Biochemist: This site on the Ig-like V-type domain of rat CEACAM3 mixes exposed hydrophobic side chains with lysines and arginines. How does a 75-residue minibinder cover the greasy parts while accommodating the charges?

The target is: QLSIESVPTSISKGESALLLAHNLPENLRAIFWYKGAIVFKDLEVARYVIGTNSSVPGPAHSGRETMYSNGSLLLQNVTRNDAGFYTLKTLSTDLKTEIAYVQLQVDT

The starting binder is: HLSPEEEKREGFIAYDLLMKLLVMAQEGDVDGMRDLISKMTPRQRRIAMSFAEESYRRKPRPAVDLVLRVLKEFQ

A model of the two together, with the target as the first chain:
């Protein structure tokens, strides 16, 4: 089952967090990251298209995020405003989708 | 007229479809785009068109332009 792990589980301000994806579906066509628990247009951080081996930043991209082909999202120089939910959505070649959530905790 | 809740639901459905269209556009899969659009309701096409137009105004991207052009074929 698709899941996400925050590495580390709780992060200090100024450090980098890796949102690591596990159990990605087979036959992926694209992977999307959203800031928050809602999958909607203004919240898209980035999308990765498998067939072109490329990522495209979305409206919520802050310039501190890097998306990898394995589905992981690196967030550099974390601030308190980065805390909260992140959502990963996958699109398979048959157009089926899967969603997973993770909460990024930022130390005080 | 749809209720506010129904309108929100249609917006999520239209965005989900637009996401798929944008992936297809990035790949150059125009046949796939036409096939998906042919299965959308007129309301879904209108909402997806509106979302794509908003996206293009924020930042003109070739994939969004392609989605707009193919959607217009079904108007």
């Amino acid at each position: 089952q698709l899941s996400i792990e925050s590495v580390p589980t709780s992060i200090s301000k100024g450090e980098s967090a890796l949102l690591l994806a596990h159990n990605l579906p087979e036959n992926l066509r694209a992977i999307f990251w959203y800031k928050g628990a809602i999958v909607f247009k203004d919240l898209e951080v980035a999308r990765y298209v498998i067939g072109t081996n490329s990522s495209v930043p979305g409206p919520a991209h802050s310039g501190r995020e890097t998306m990898y082909s394995n589905g992981s999202l690196l967030l550099q120089n974390v601030t308190r405003n980065d805390a909260g939910f992140y959502t990963l959505k996958t699109l398979s070649t048959d157009l089926k989708t899967e969603i997973a959530y993770v909460q990024l905790q930022v130390d005080t | 007229h749809l209720s506010p809740e129904e309108e929100k639901r249609e917006g999520f459905i239209a965005y989900d479809l637009l996401m798929k269209l944008l992936v297809m556009a990035q790949e150059g899969d125009v046949d796939g785009m036409r096939d998906l659009i042919s299965k959308m309701t007129p309301r879904q096409r209108r909402i997806a068109m509106s979302f794509a137009e908003e996206s293009y105004r924020r930042k003109p991207r070739p994939a969004v332009d392609l989605v707009l052009r193919v959607l217009k074929e079904f108007q």

Structural biologist: All structures and binding effects here are computed, not measured. Each design is built on, and compared with, the best so far, called the reference.

Biochemist: Binder D16, in helix 1, forms a salt bridge with target K89. What does D16->Q do to affinity?

Structural biologist: It sharply reduces predicted affinity, leaving no reliable binding pose. Glutamine is polar but neutral, so the charge probably matters.

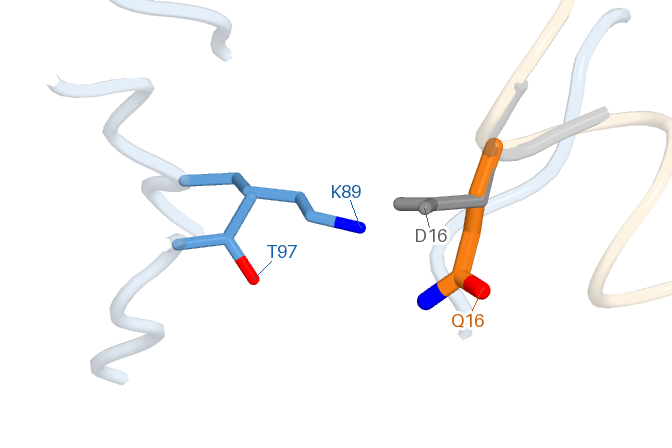
D16->Q overlaid on the reference pose, with the old side chain gray, the new one orange, and target K89 and T97 blue. Here and below, any dashes link polar atoms that lie close in one sampled model; the text follows the consensus of the predictions, so the two can differ.

Biochemist: Binder M33, in helix 2, has no steady target contact. Does M33->A change the binder's hold?

Structural biologist: Yes, it is predicted to hold better, and becomes the reference. Alanine makes no steady contact either, so the interface doesn't explain the gain.

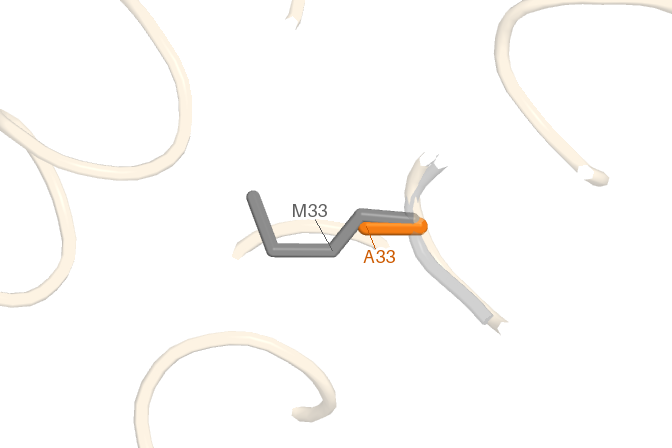
M33->A, with no target residue near enough to draw.

Biochemist: Binder K20 lies against target L91 and hydrogen-bonds to the target's L95 backbone. What's the verdict on K20->L?

Structural biologist: Unfavorable: much weaker predicted binding, with no dependable pose. Leucine is greasy like lysine's stem, but its side chain cannot hydrogen-bond, which may be the cost.

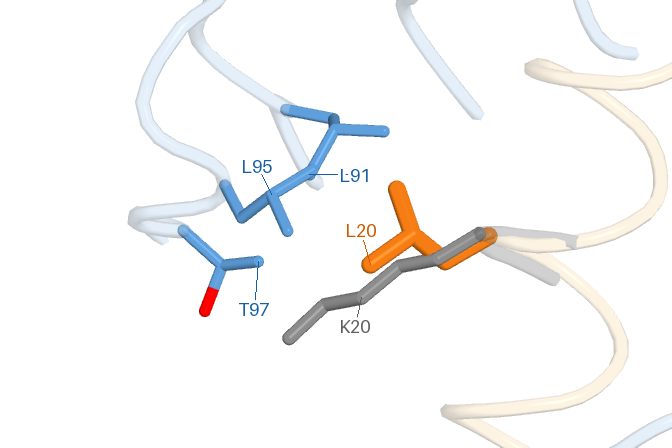
K20->L on the reference pose, beside target L91, L95 and T97.

Biochemist: Binder Y15 hydrogen-bonds to target Y34 and touches target V39, F40 and K41. Binder F51 also meets those last two. How does Y15->K/F51->W affect affinity?

Structural biologist: Computed affinity drops steeply, and the binder's placement is uncertain. Lysine near target K41 may be repelled, or tryptophan may crowd the patch; the effects can't be separated.

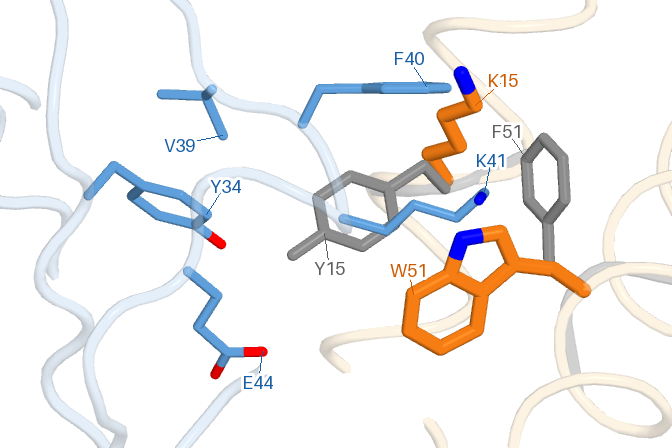
Y15->K/F51->W on the reference pose, near target Y34, V39, F40 and K41.

Biochemist: Binder M19 rests against target F32 and K89, and binder L22 against target R47. Does M19->L/L22->K hold on any differently?

Structural biologist: Yes, its modelled hold is far weaker, with no convincing pose. Branched leucine might fit poorly, or lysine might repel the arginine.

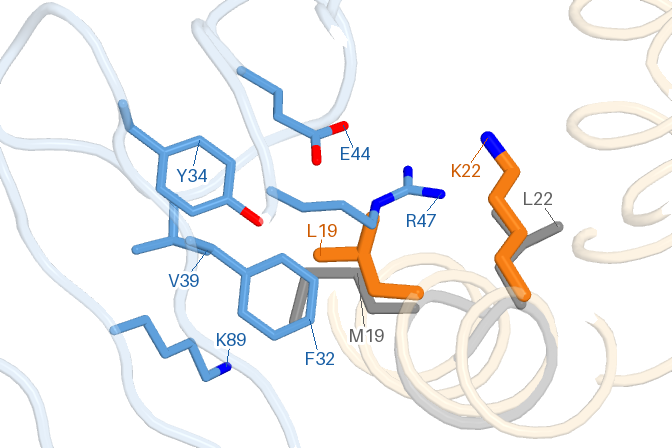
M19->L/L22->K on the reference pose, near target F32, R47 and K89.

Biochemist: Binder M24 touches target R29 and L95. How does M24->T fare?

Structural biologist: Predicted binding is much weaker, and no clear pose emerges. Threonine is shorter and less suited to a helix, so reach or helix stability could suffer.

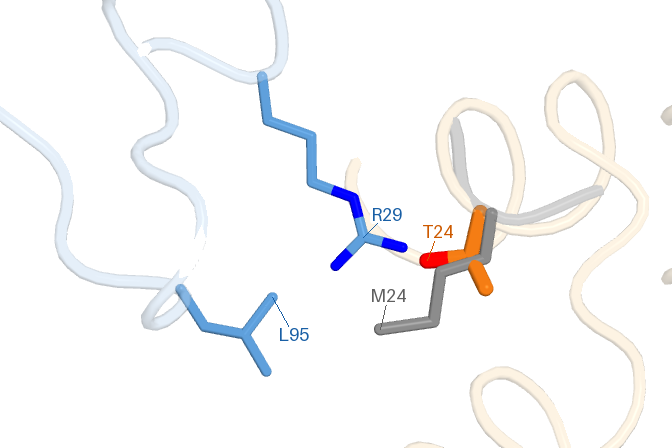
M24->T on the reference pose, beside target R29 and L95.

Biochemist: Back to binder F51, which meets target F40 and K41 from helix 3. What does F51->V do to affinity?

Structural biologist: It greatly lowers expected affinity, leaving the pose unresolved. Valine probably cannot replace the ring's broad contact with the target's phenylalanine and lysine stem.

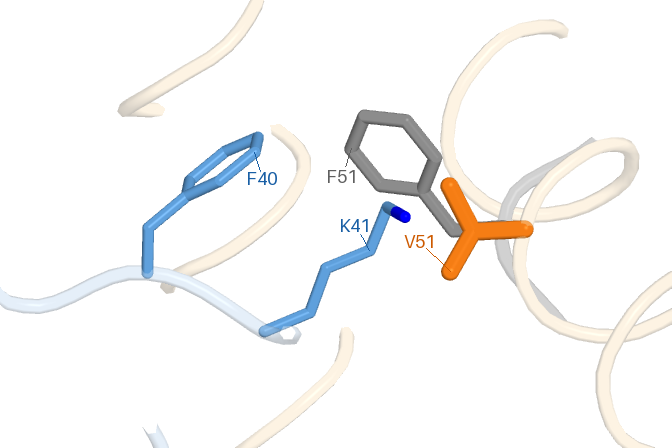
F51->V on the reference pose, beside target F40 and K41.

Biochemist: Binder F12 covers target I38 and F40, while binder M19 meets target F32 and K89. Does F12->K/M19->S alter the hold?

Structural biologist: Yes, it loosens greatly in the prediction, with no trustworthy pose. Both substitutions put polar groups where hydrophobic ones sit, and either could be responsible.

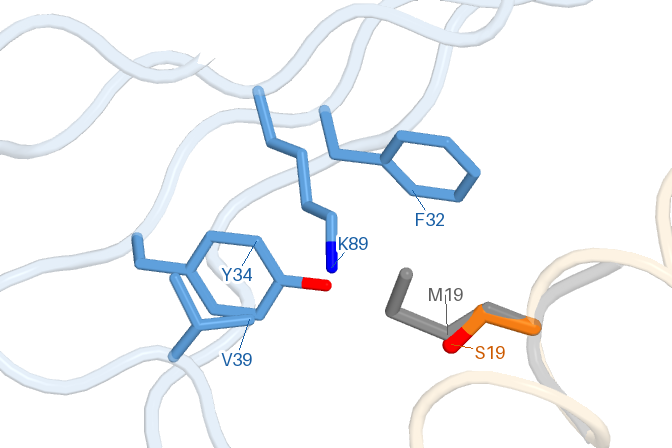
M19->S on the reference pose, near target F32 and K89.

Biochemist: Binder D16 pairs with target K89, and binder R61, in a loop, touches target V56. What's the verdict on D16->H/R61->E?

Structural biologist: Far weaker computed binding, without a reliable pose. Mostly neutral histidine would forfeit the salt bridge, as glutamine would, though the loop's charge reversal may contribute.

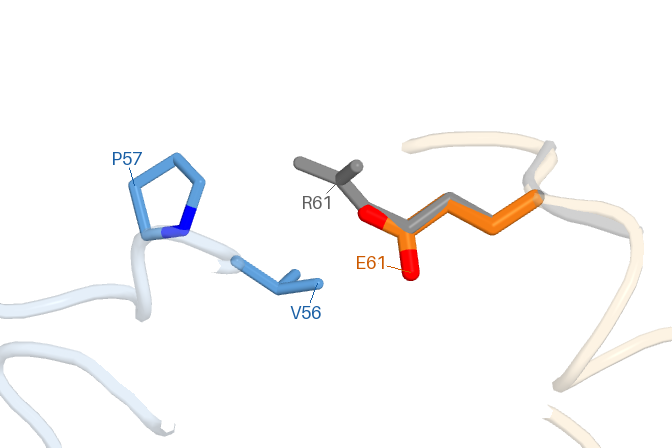
R61->E on the reference pose, beside target V56 and P57.

Biochemist: And what does D16->P, replacing that same partner of target K89, do to affinity?

Structural biologist: Predicted affinity falls a long way. The binder adopts a different pose, with proline against target L74. Proline removes the charge and probably distorts helix 1 too.

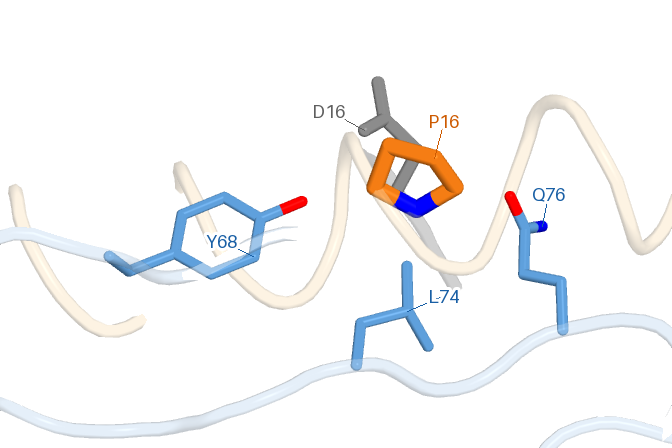
D16->P with the reference binder laid onto the new pose, near target Y68, L74 and Q76.

Biochemist: Binder A25, in helix 1, and D35, in helix 2, lack steady target contacts. Does A25->G/D35->K hold on differently?

Structural biologist: Yes, its predicted hold improves, making it the reference, with M33->A retained. Neither new residue steadily touches the target, but binder Q26 gains hydrogen bonds to target S54's side chain and backbone, while binder R58 loses a salt bridge to target D42. Glycine may let its neighbor adjust, although neither substitution can be credited alone.

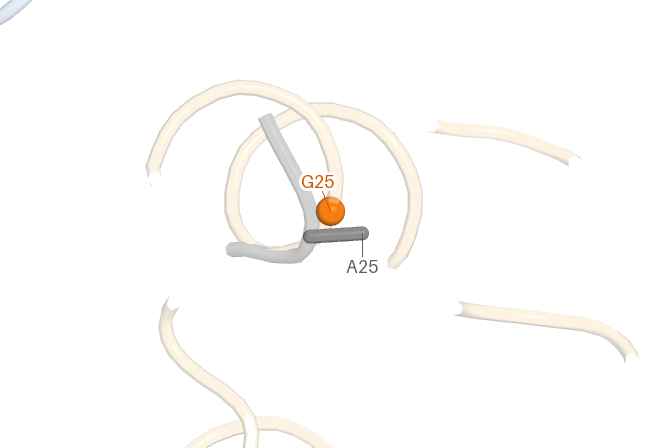
A25->G, with no target residue near enough to draw.

Biochemist: Binder E54, in helix 3, bridges to target K41 but sits near the like charge of target D42. What's the verdict on E54->W?

Structural biologist: Unfavorable: much weaker modelled binding. Tryptophan finds no steady contact. Elsewhere, binder Y56 gains contacts with target E44 and P59, and binder Q26 replaces binder R61 against target V56. The lost salt bridge apparently outweighs those gains and any relief of repulsion.

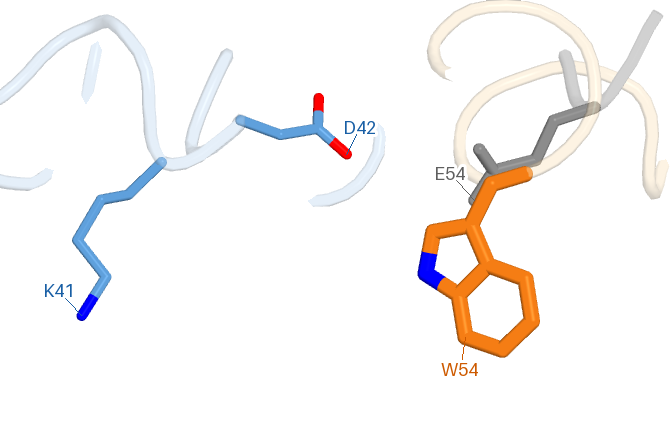
E54->W beside target K41 and D42.

Biochemist: What happens to affinity when F51->E replaces the ring lying against target F40 and K41?

Structural biologist: It is predicted to fall sharply. Glutamate forms a salt bridge with target K41 but leaves target F40. Binder M24 picks up target R29, while binder F12 loses target I38, and binder Y15 its packing against target Y34 and V39. As with valine, losing the ring seems to undermine this hydrophobic cluster.

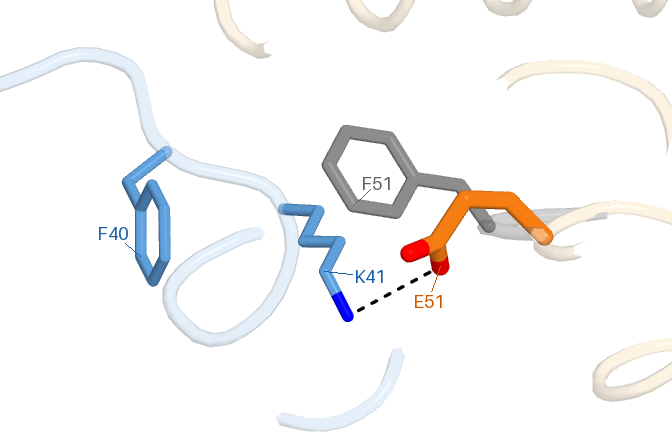
F51->E beside target F40 and K41.

Biochemist: Binder E27 touches target V49 and forms a salt bridge with target R29. Does E27->Y change the hold?

Structural biologist: Yes, the expected hold is far poorer, with no settled pose. Tyrosine cannot supply the charge, and its bulk may be hard to fit.

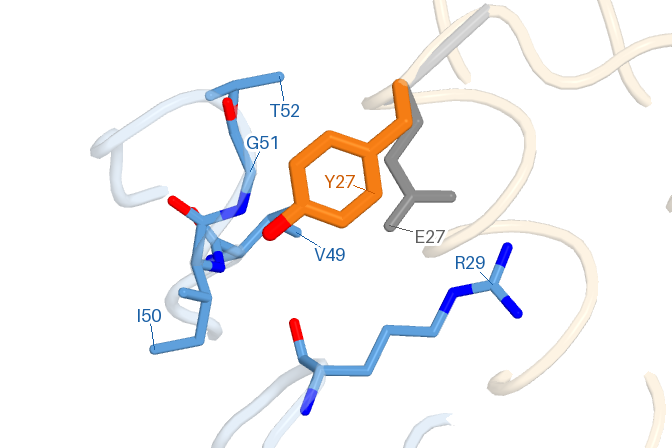
E27->Y on the reference pose, near target R29 and V49.

Biochemist: Binder E5, in helix 1, and D65, in helix 4, have no lasting target contacts. How does E5->K/D65->L fare?

Structural biologist: Predicted binding is much weaker. Neither replacement engages the target steadily, so the contacts offer no explanation.

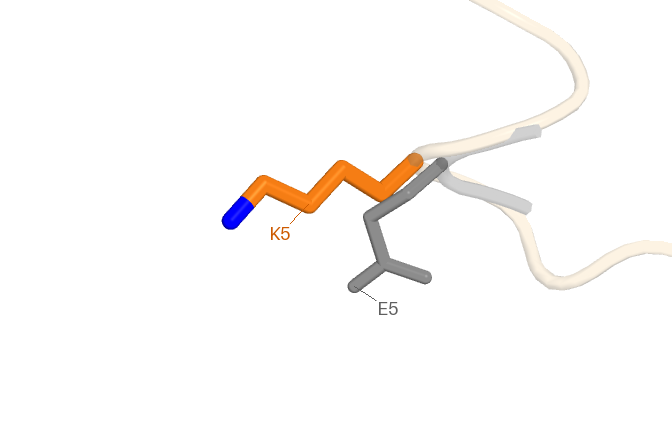
E5->K, with no target residue near enough to draw.

Biochemist: Binder M19 contacts target F32 and K89, whereas binder K35 has no steady target partner. What does M19->A/K35->E do to affinity?

Structural biologist: It greatly reduces computed affinity. The pose changes, putting the alanine against target L18 and Y68. Alanine may leave the original interface underfilled, but the charge reversal could also matter.

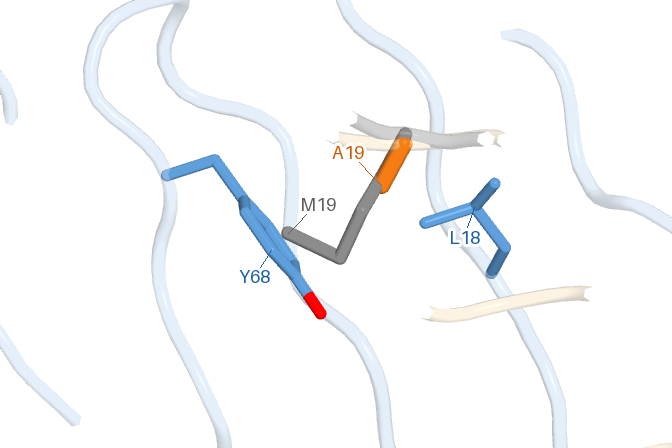
M19->A with the reference binder laid onto the new pose, near target L18 and Y68.

Biochemist: Binder Q26 touches target V49 and hydrogen-bonds to target S54. Does M19->Y/Q26->H, which also replaces the methionine against target F32 and K89, hold differently?

Structural biologist: Yes, far more weakly in the model, with no credible pose. Tyrosine may be too bulky, or histidine may miss glutamine's hydrogen bonds.

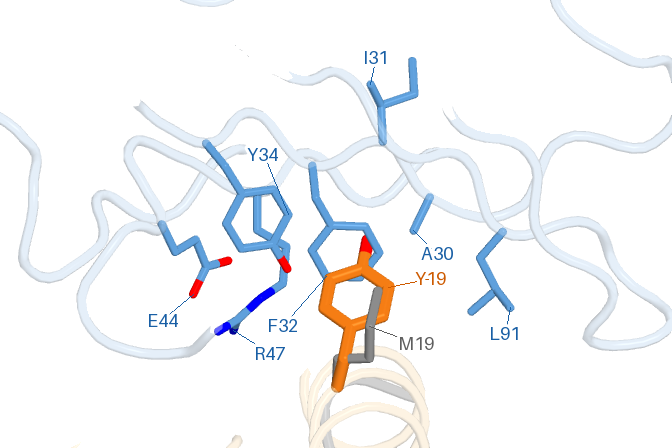
M19->Y on the reference pose, near target F32, Y34, R47 and L91.

Biochemist: What's the verdict on M19->R/K35->E, changing that same methionine and the binder lysine outside the interface?

Structural biologist: Much weaker predicted binding, and an uncertain pose. Arginine would bring positive charge beside target K89, a plausible penalty, though K35->E again clouds the cause.

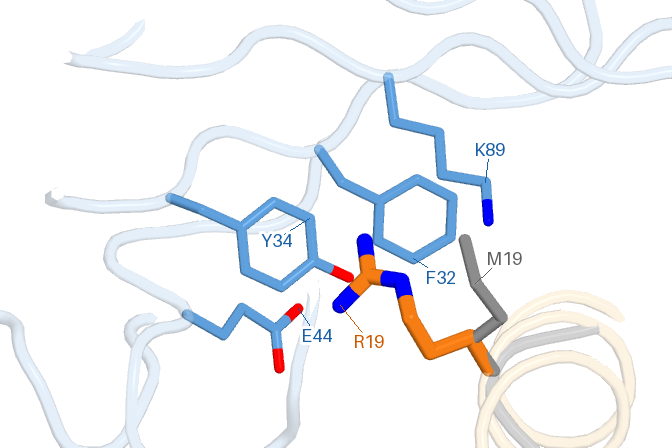
M19->R on the reference pose, near target F32, Y34, E44 and K89.

Biochemist: Which design comes out best overall?

Structural biologist: A25->G/M33->A/D35->K, with a confidently modelled interface and far better predicted binding than the start. None of its substitutions steadily touches the target.

Its sequence is: HLSPEEEKREGFIAYDLLMKLLVMGQEGDVDGARKLISKMTPRQRRIAMSFAEESYRRKPRPAVDLVLRVLKEFQ

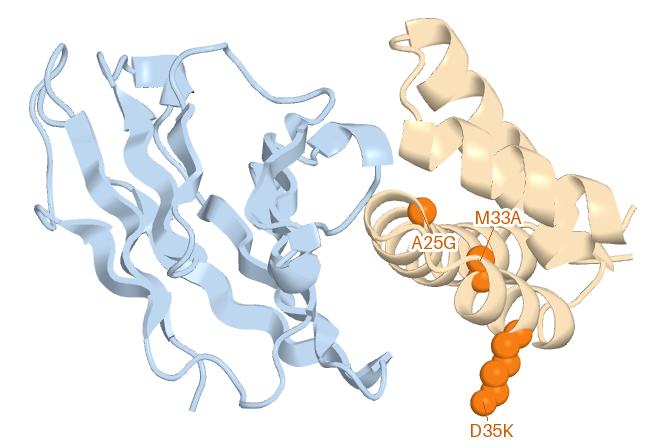
The final complex, with the target pale blue, the binder pale orange, and side chains that differ from the start as orange spheres.

Biochemist: So what does this target want from a binder?

Structural biologist: The predictions favor a hydrophobic face on helix 1, supported by helix 3 and edged with acids. Binder D16, E27 and E54 should stay negative, opposite target K89, R29 and K41. Binder F51 suits the aromatic patch at target F40, while binder K20 and M24 supply a hydrogen-bond donor and a long nonpolar chain at target L95.

The models also favor keeping the binder's aromatic F12 and Y15, hydrophobic M19 and L22, and polar Q26 and R61, though these change only in paired substitutions. Binder V23 sits centrally but is untested.

They disfavor neutralizing those interface acids, putting proline mid-helix, and trading hydrophobic coverage for charge, even when a salt bridge results. The predicted gains come from outside the contact surface, although substitutions there can also be costly.